A phenylalanine in a loop of the target, a DUF1330 domain-containing protein from a Flavobacteriales bacterium, offered its aromatic ring at a site shared between a helix, strands and loops. Facing it was an 87-residue minibinder. All the structures and binding changes here were computed, and none was measured.

Target sequence: MKAFGIFDVLSIHDEEGMARYREQVVPVVERFGGRYVAVGGPLEPVEGAERPTFPVIIEFPDMDCARAWYGSAEYAELKDLRHRSAHTQAYFLQAII

Starting binder: SREELRERAIRALIRIYRGLGVNPDLALAFGVAIFSHRLGVPPRDFRRAARAFLEALRRRGRRPSRRELRELAARAADRLLDRVESR

Folding the sequences together gives this model.
Amino acid sequence: MKAFGIFDVLSIHDEEGMARYREQVVPVVERFGGRYVAVGGPLEPVEGAERPTFPVIIEFPDMDCARAWYGSAEYAELKDLRHRSAHTQAYFLQAII
Amino acid sequence: SREELRERAIRALIRIYRGLGVNPDLALAFGVAIFSHRLGVPPRDFRRAARAFLEALRRRGRRPSRRELRELAARAADRLLDRVESR
Repeated sequence: MKAFGIFDVLSIHDEEGMARYREQVVPVVERFGGRYVAVGGPLEPVEGAERPTFPVIIEFPDMDCARAWYGSAEYAELKDLRHRSAHTQAYFLQAII
Repeated sequence: SREELRERAIRALIRIYRGLGVNPDLALAFGVAIFSHRLGVPPRDFRRAARAFLEALRRRGRRPSRRELRELAARAADRLLDRVESR
């Protein structure tokens, strides 16, 4: 069953760091079977007051692939770079089908 | 083949345009990273093509038709592939 990495980029305080992150992270995500399916929008609010800021959605073949990517040595330095460069929130979401 | 890559580049440019949202600079930056990798082209060459494509759209001053969008994307894709093949 598929899994989704749901990220929200709330703010960026080191633009050069985030640029380096983006240049390097896509191959790493794909190596673990991940696929970017949404990057920021367009976002059409339909109800409620709260909004994501810049949502990023990554699809993985299963939760194990998502966990393997996030905890991998290949991602560790990039994860640190993102944490130093931006404020983000993230969680993994298990698909029902 | 060059024709298959050209078509994929056209689709990638259109997807970037349609995905710009409220933070278009960040959406462009992510789109460049994603699609240059998928296309197998240098990110700087793809970024240049995407910027030229989006600037051409901006200069129109109105929403493009589907045909106009594809025509501009095709011009940008052709310039991209010419640069990549000349390296």

The binder's loop residue N23 and its second-helix residues L26, A27 and F30 gathered around that phenylalanine, F54. Along the same helix, A29 and A33 lay against target R22, I34 met target Y36, and H37 and R38 reached target E30. Each step edited the template, meaning the best design so far.

Step 1, F30W, increased the predicted affinity. The binder's phenylalanine had touched target R22, V39 and F54. Tryptophan kept these and added Y21, V25 and Y36, so its larger ring probably filled the space between the target's helix and strands more fully. W30 joined the template.

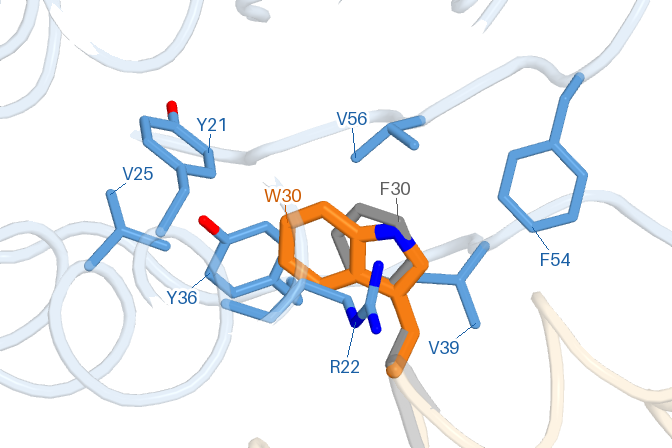
F30W among target Y21, R22, V25, Y36, V39 and F54, with the old side chain gray, the new one orange and target residues blue. The close-ups each come from a single predicted structure, whose polar contacts are dashed; the text counts only contacts that most of the models share.

Step 2, N23M+I34T+R47K, came out far behind in the prediction. N23 had rested on target F54 and I34 on target Y36, while R47, in the third helix, only grazed target E23. The variant could not be placed reliably. Putting polar threonine against an aromatic ring is one possible cause.

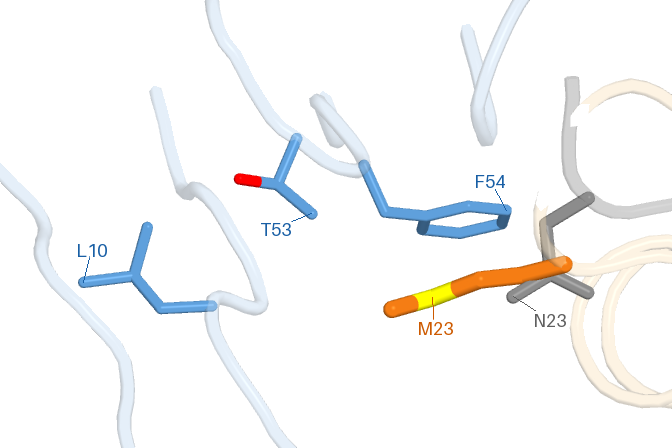
N23M beside target L10, T53 and F54.

Step 3, A29R+A33S+R47E, was expected to give a weaker binder. S33 hydrogen-bonded to the backbone of target R22, but R29 brought a positive charge close to that same arginine, and E47 found no lasting partner. W30 traded target V25 for V9 and M18. Charge repulsion may have contributed.

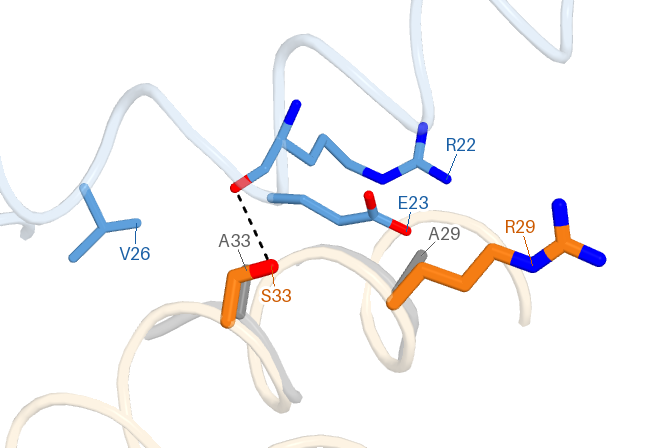
A33S and A29R near target R22, E23 and V26.

With step 4, A29Q+W30A+H37Q, predicted affinity fell sharply. No dependable complex emerged. Alanine removed the ring at the center of the interface, and H37, which had lain on target V26 and P27 and hydrogen-bonded to E30, was replaced too.

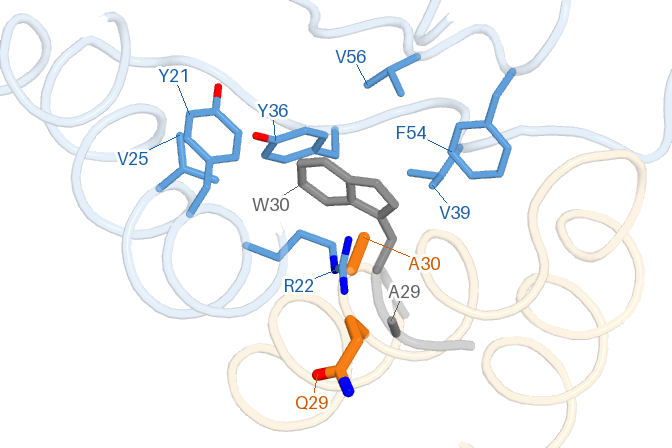
W30A and A29Q with target R22, Y36 and F54.

Step 5, A27M+A29D+W30I, was expected to bind much more weakly. Aspartate could in principle pair with target R22, but there was no trustworthy structure to show it. Isoleucine, though hydrophobic, probably could not span the surface that tryptophan had covered.

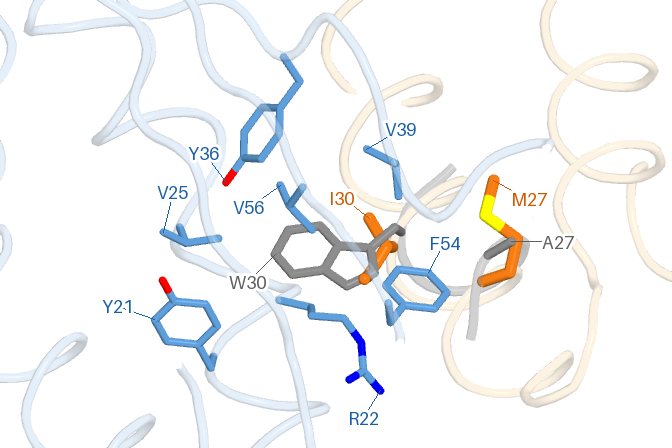
W30I and A27M with target R22, V39 and F54.

Step 6, A27V+I34A+H37Y, landed far behind in the prediction. Its placement was uncertain. The edits added bulk beside target F54, shortened the side chain on target Y36 and replaced the histidine bonded to target E30, any of which could have hurt.

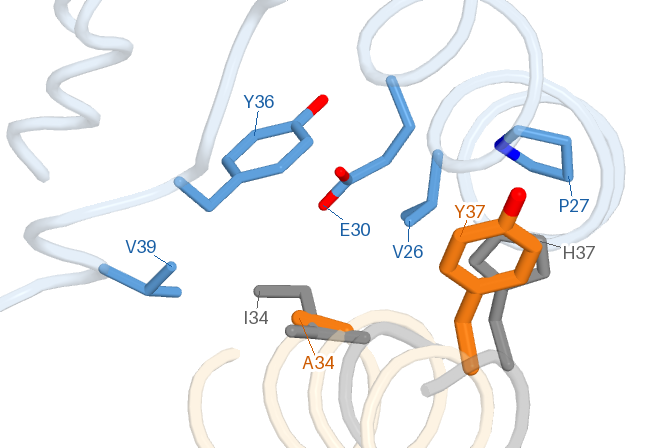
H37Y and I34A near target V26, P27, E30 and Y36.

Step 7, D25Q+A29G+W30F, decreased the predicted affinity. Binder position 25 had no steady partner before or after, and glycine kept only a faint contact with target R22. Phenylalanine picked up target V56 but lost Y21 and V25, consistent with step 1. Gains elsewhere, including a salt bridge from R47 to target E23, apparently did not compensate.

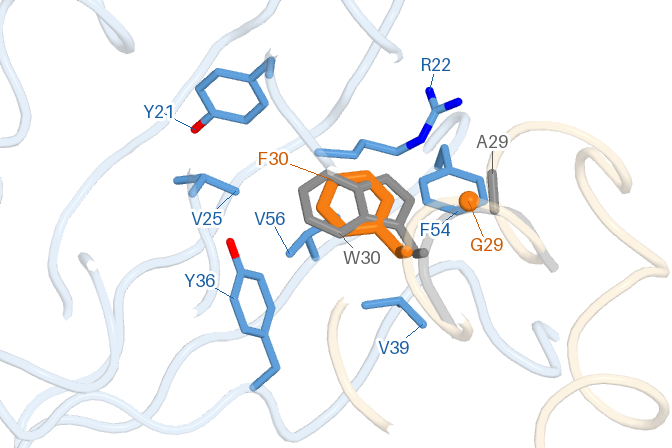
W30F and A29G among target Y21, R22, V25 and V56.

Step 8, L26I, caused a large drop in predicted affinity. Leucine had touched target I12 and F54, whereas isoleucine reached only F54. The binder's A27 also lost target F54, and A33 lost target R22. These side chains are isomers, so shape seemed to matter: branching nearer the backbone may have unsettled how the helix sat.

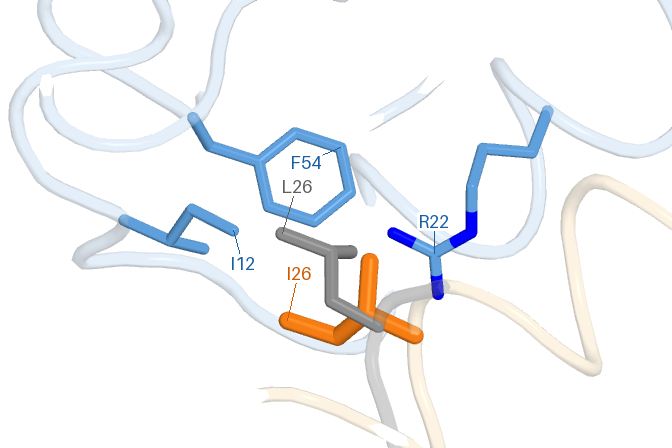
L26I beside target I12, R22 and F54.

Step 9, A27M+W30I+H37K, was expected to be a far weaker binder. No reliable arrangement was found. It shared A27M+W30I with step 5 but kept A29, suggesting that the earlier aspartate was not the only problem, although the lysine facing target E30 complicated the comparison.

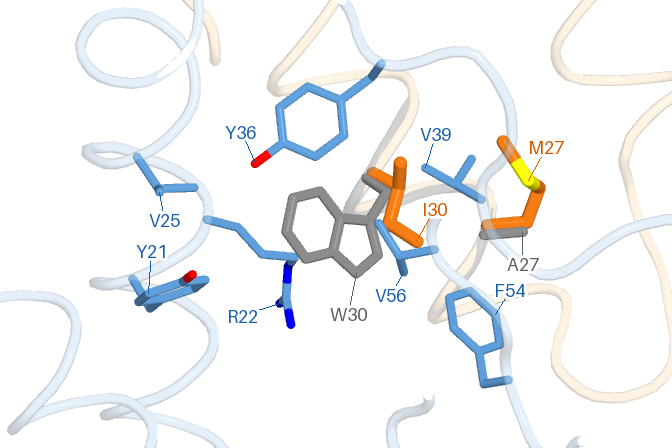
W30I and A27M, laid onto the earlier design's pose, near target Y36, V39 and F54.

Step 10, G21N+R38L+R47N, came out ahead in the prediction. In the binder's loop, G21 had only brushed target P42. Asparagine settled against it and hydrogen-bonded to the backbone of target L43. Binder V22 gained target G40 and L43, and I34 gained target V39.

Meanwhile, L38 gave up arginine's salt bridge to target E30 and its hydrogen bond to the backbone of target Y36, and N47 made no steady contact. The closer loop is a plausible source of the gain, but no edit was tested alone. All three entered the template.

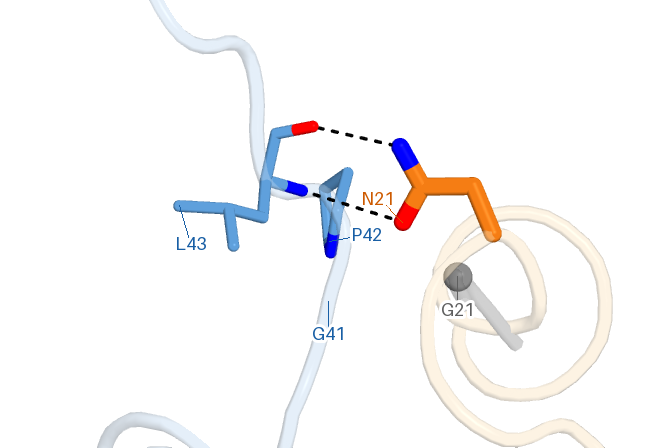
G21N against target G41, P42 and L43.

Step 11, A33Q, left predicted affinity about the same. Glutamine kept alanine's contact with target R22 and extended to E23. There was evidently room for a longer side chain but little reward, and the template kept A33.

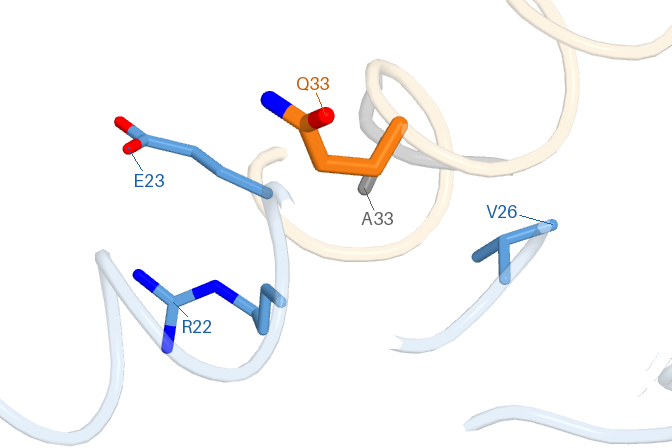
A33Q beside target R22, E23 and V26.

After step 12, N21G+W30A+A33Y, predicted affinity decreased steeply. The variant had no credible docked structure. It lacked both the asparagine bonded to target L43 and the central tryptophan, so the effect of tyrosine beside target R22 could not be separated out.

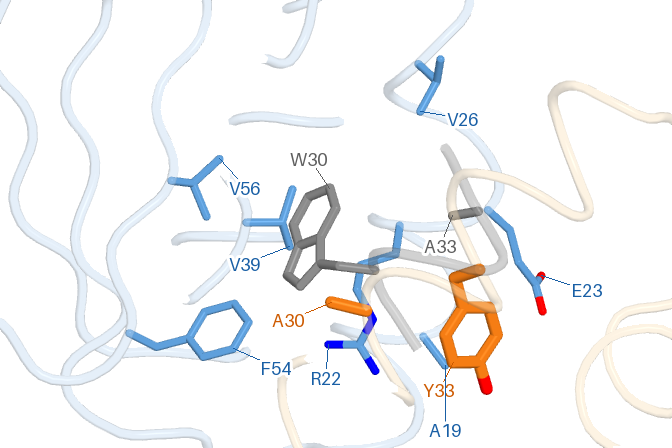
W30A and A33Y with target R22, E23, V39 and F54.

Step 13, R18Y+A27K+H37V, finished far behind in the prediction. Position 18, in the binder's first helix, skimmed target P42 either way. K27 kept target F54 and hydrogen-bonded to the backbone of V39 and G41, but binder V22 lost target G40. V37 held on to target V26 and P27 while losing E30. That lost hydrogen bond, or the cost of tucking a charge among hydrophobic residues, may have outweighed the new bonds.

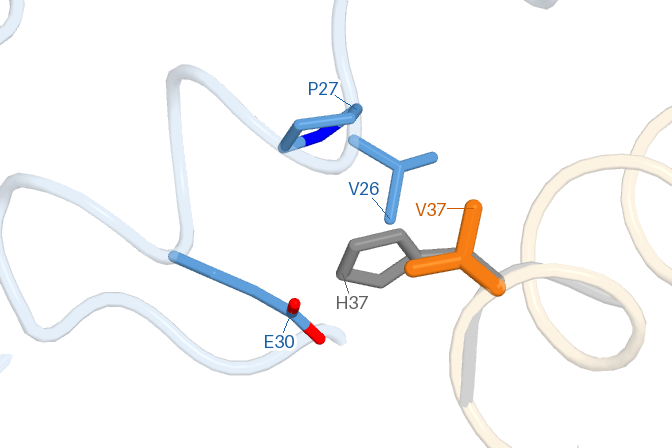
H37V facing target V26, P27 and E30.

Step 14, L26V+A29L+L38V, was expected to bind far more weakly. Its contacts could not be established. Valine branches early, like the isoleucine of step 8, and is shorter still, so it may also have missed target I12.

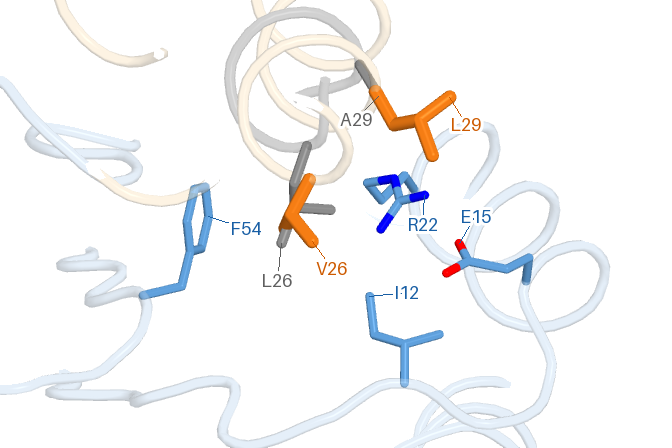
L26V and A29L near target I12, R22 and F54.

Step 15, R18I+A29V+A33V, greatly lowered the predicted affinity. No convincing binding mode appeared. Both alanines against target R22 became valines, which are wider near the backbone and less favorable in a helix, possibly disturbing the fit.

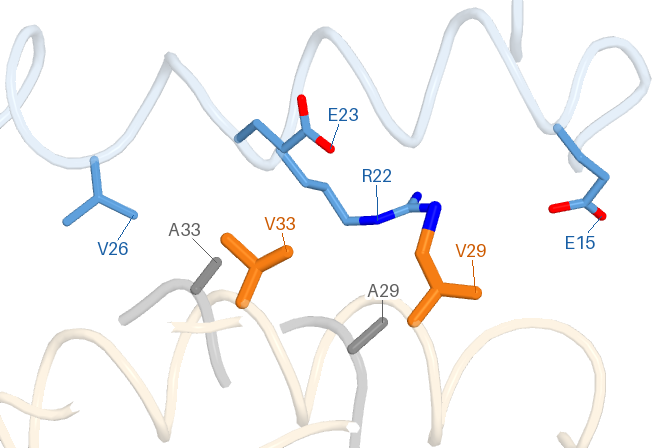
A29V and A33V near target E15, R22 and E23.

Step 16, A27L, came out far behind in the prediction. Leucine touched target F54 just as alanine had, so the contacts did not explain the loss. One inference is that only a small side chain let the helix sit close, which would fit the poor showing of every combination that enlarged this position.

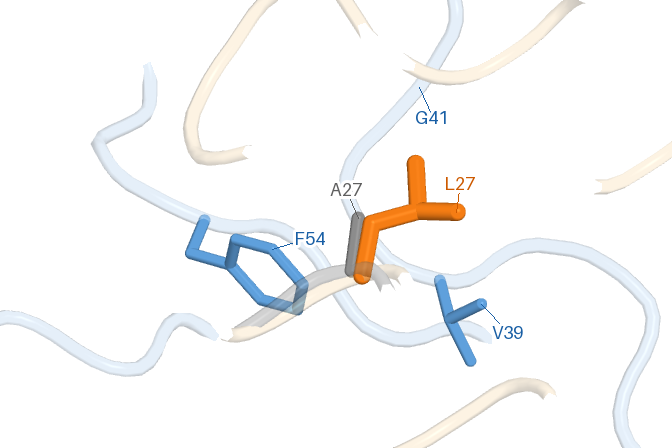
A27L beside target V39, G41 and F54.

Step 17, A27F+I34L+H37V, was expected to be a much weaker binder. It could not be positioned with confidence. It again enlarged A27, while reshaping the side chain on target Y36 and V39 and removing the histidine bonded to target E30.

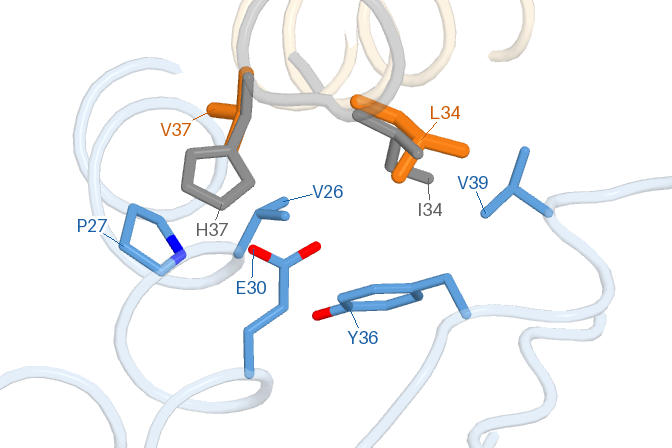
H37V and I34L near target V26, E30, Y36 and V39.

With step 18, A29Q, predicted affinity decreased. Glutamine preserved alanine's contact with target R22 and added a hydrogen bond to it, so the contacts gave no clear reason. Perhaps that bond did not repay the cost of fixing a flexible side chain in place.

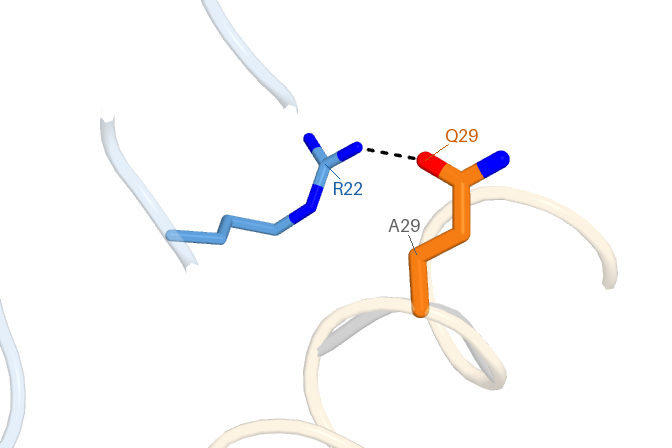
A29Q beside target R22.

The best design was the template from step 10, carrying G21N+F30W+R38L+R47N. It had a confidently modelled interface and came out far ahead of the start in the prediction.

Final binder: SREELRERAIRALIRIYRGLNVNPDLALAWGVAIFSHLLGVPPRDFNRAARAFLEALRRRGRRPSRRELRELAARAADRLLDRVESR

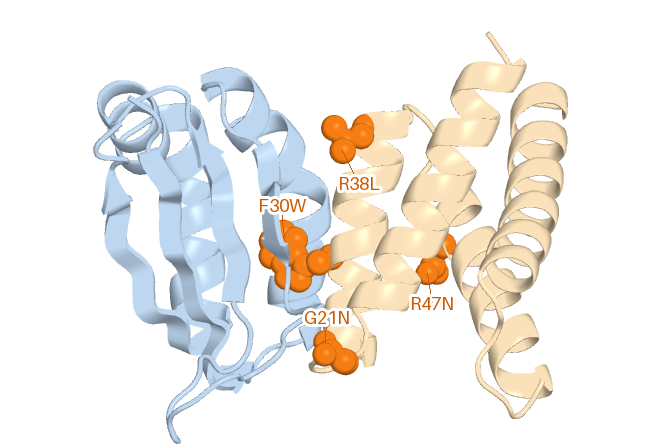
The final complex, with the target pale blue, the binder pale orange and side chains that differ from the start as orange spheres.

Against this target, the predictions favored a helix with tryptophan at position 30, bridging target Y21, R22 and V25 on one side and Y36, V39 and F54 on the other. Around it, single edits supported leucine at 26 for target I12 and F54, alanine at 27 against target F54, and alanine at 29 against target R22. Binder position 33 accepted alanine or glutamine.

With less certainty, because the edits came in groups, the predictions also favored asparagine at 21 for the backbone of target L43, isoleucine at 34 on target Y36 and V39, and histidine at 37 for target E30. The salt bridge from binder R38 was dispensable in the combination tried. The changes to avoid were shrinking W30, early branching at 26 and extra bulk at 27 or 29, even when the larger side chain brought a new hydrogen bond.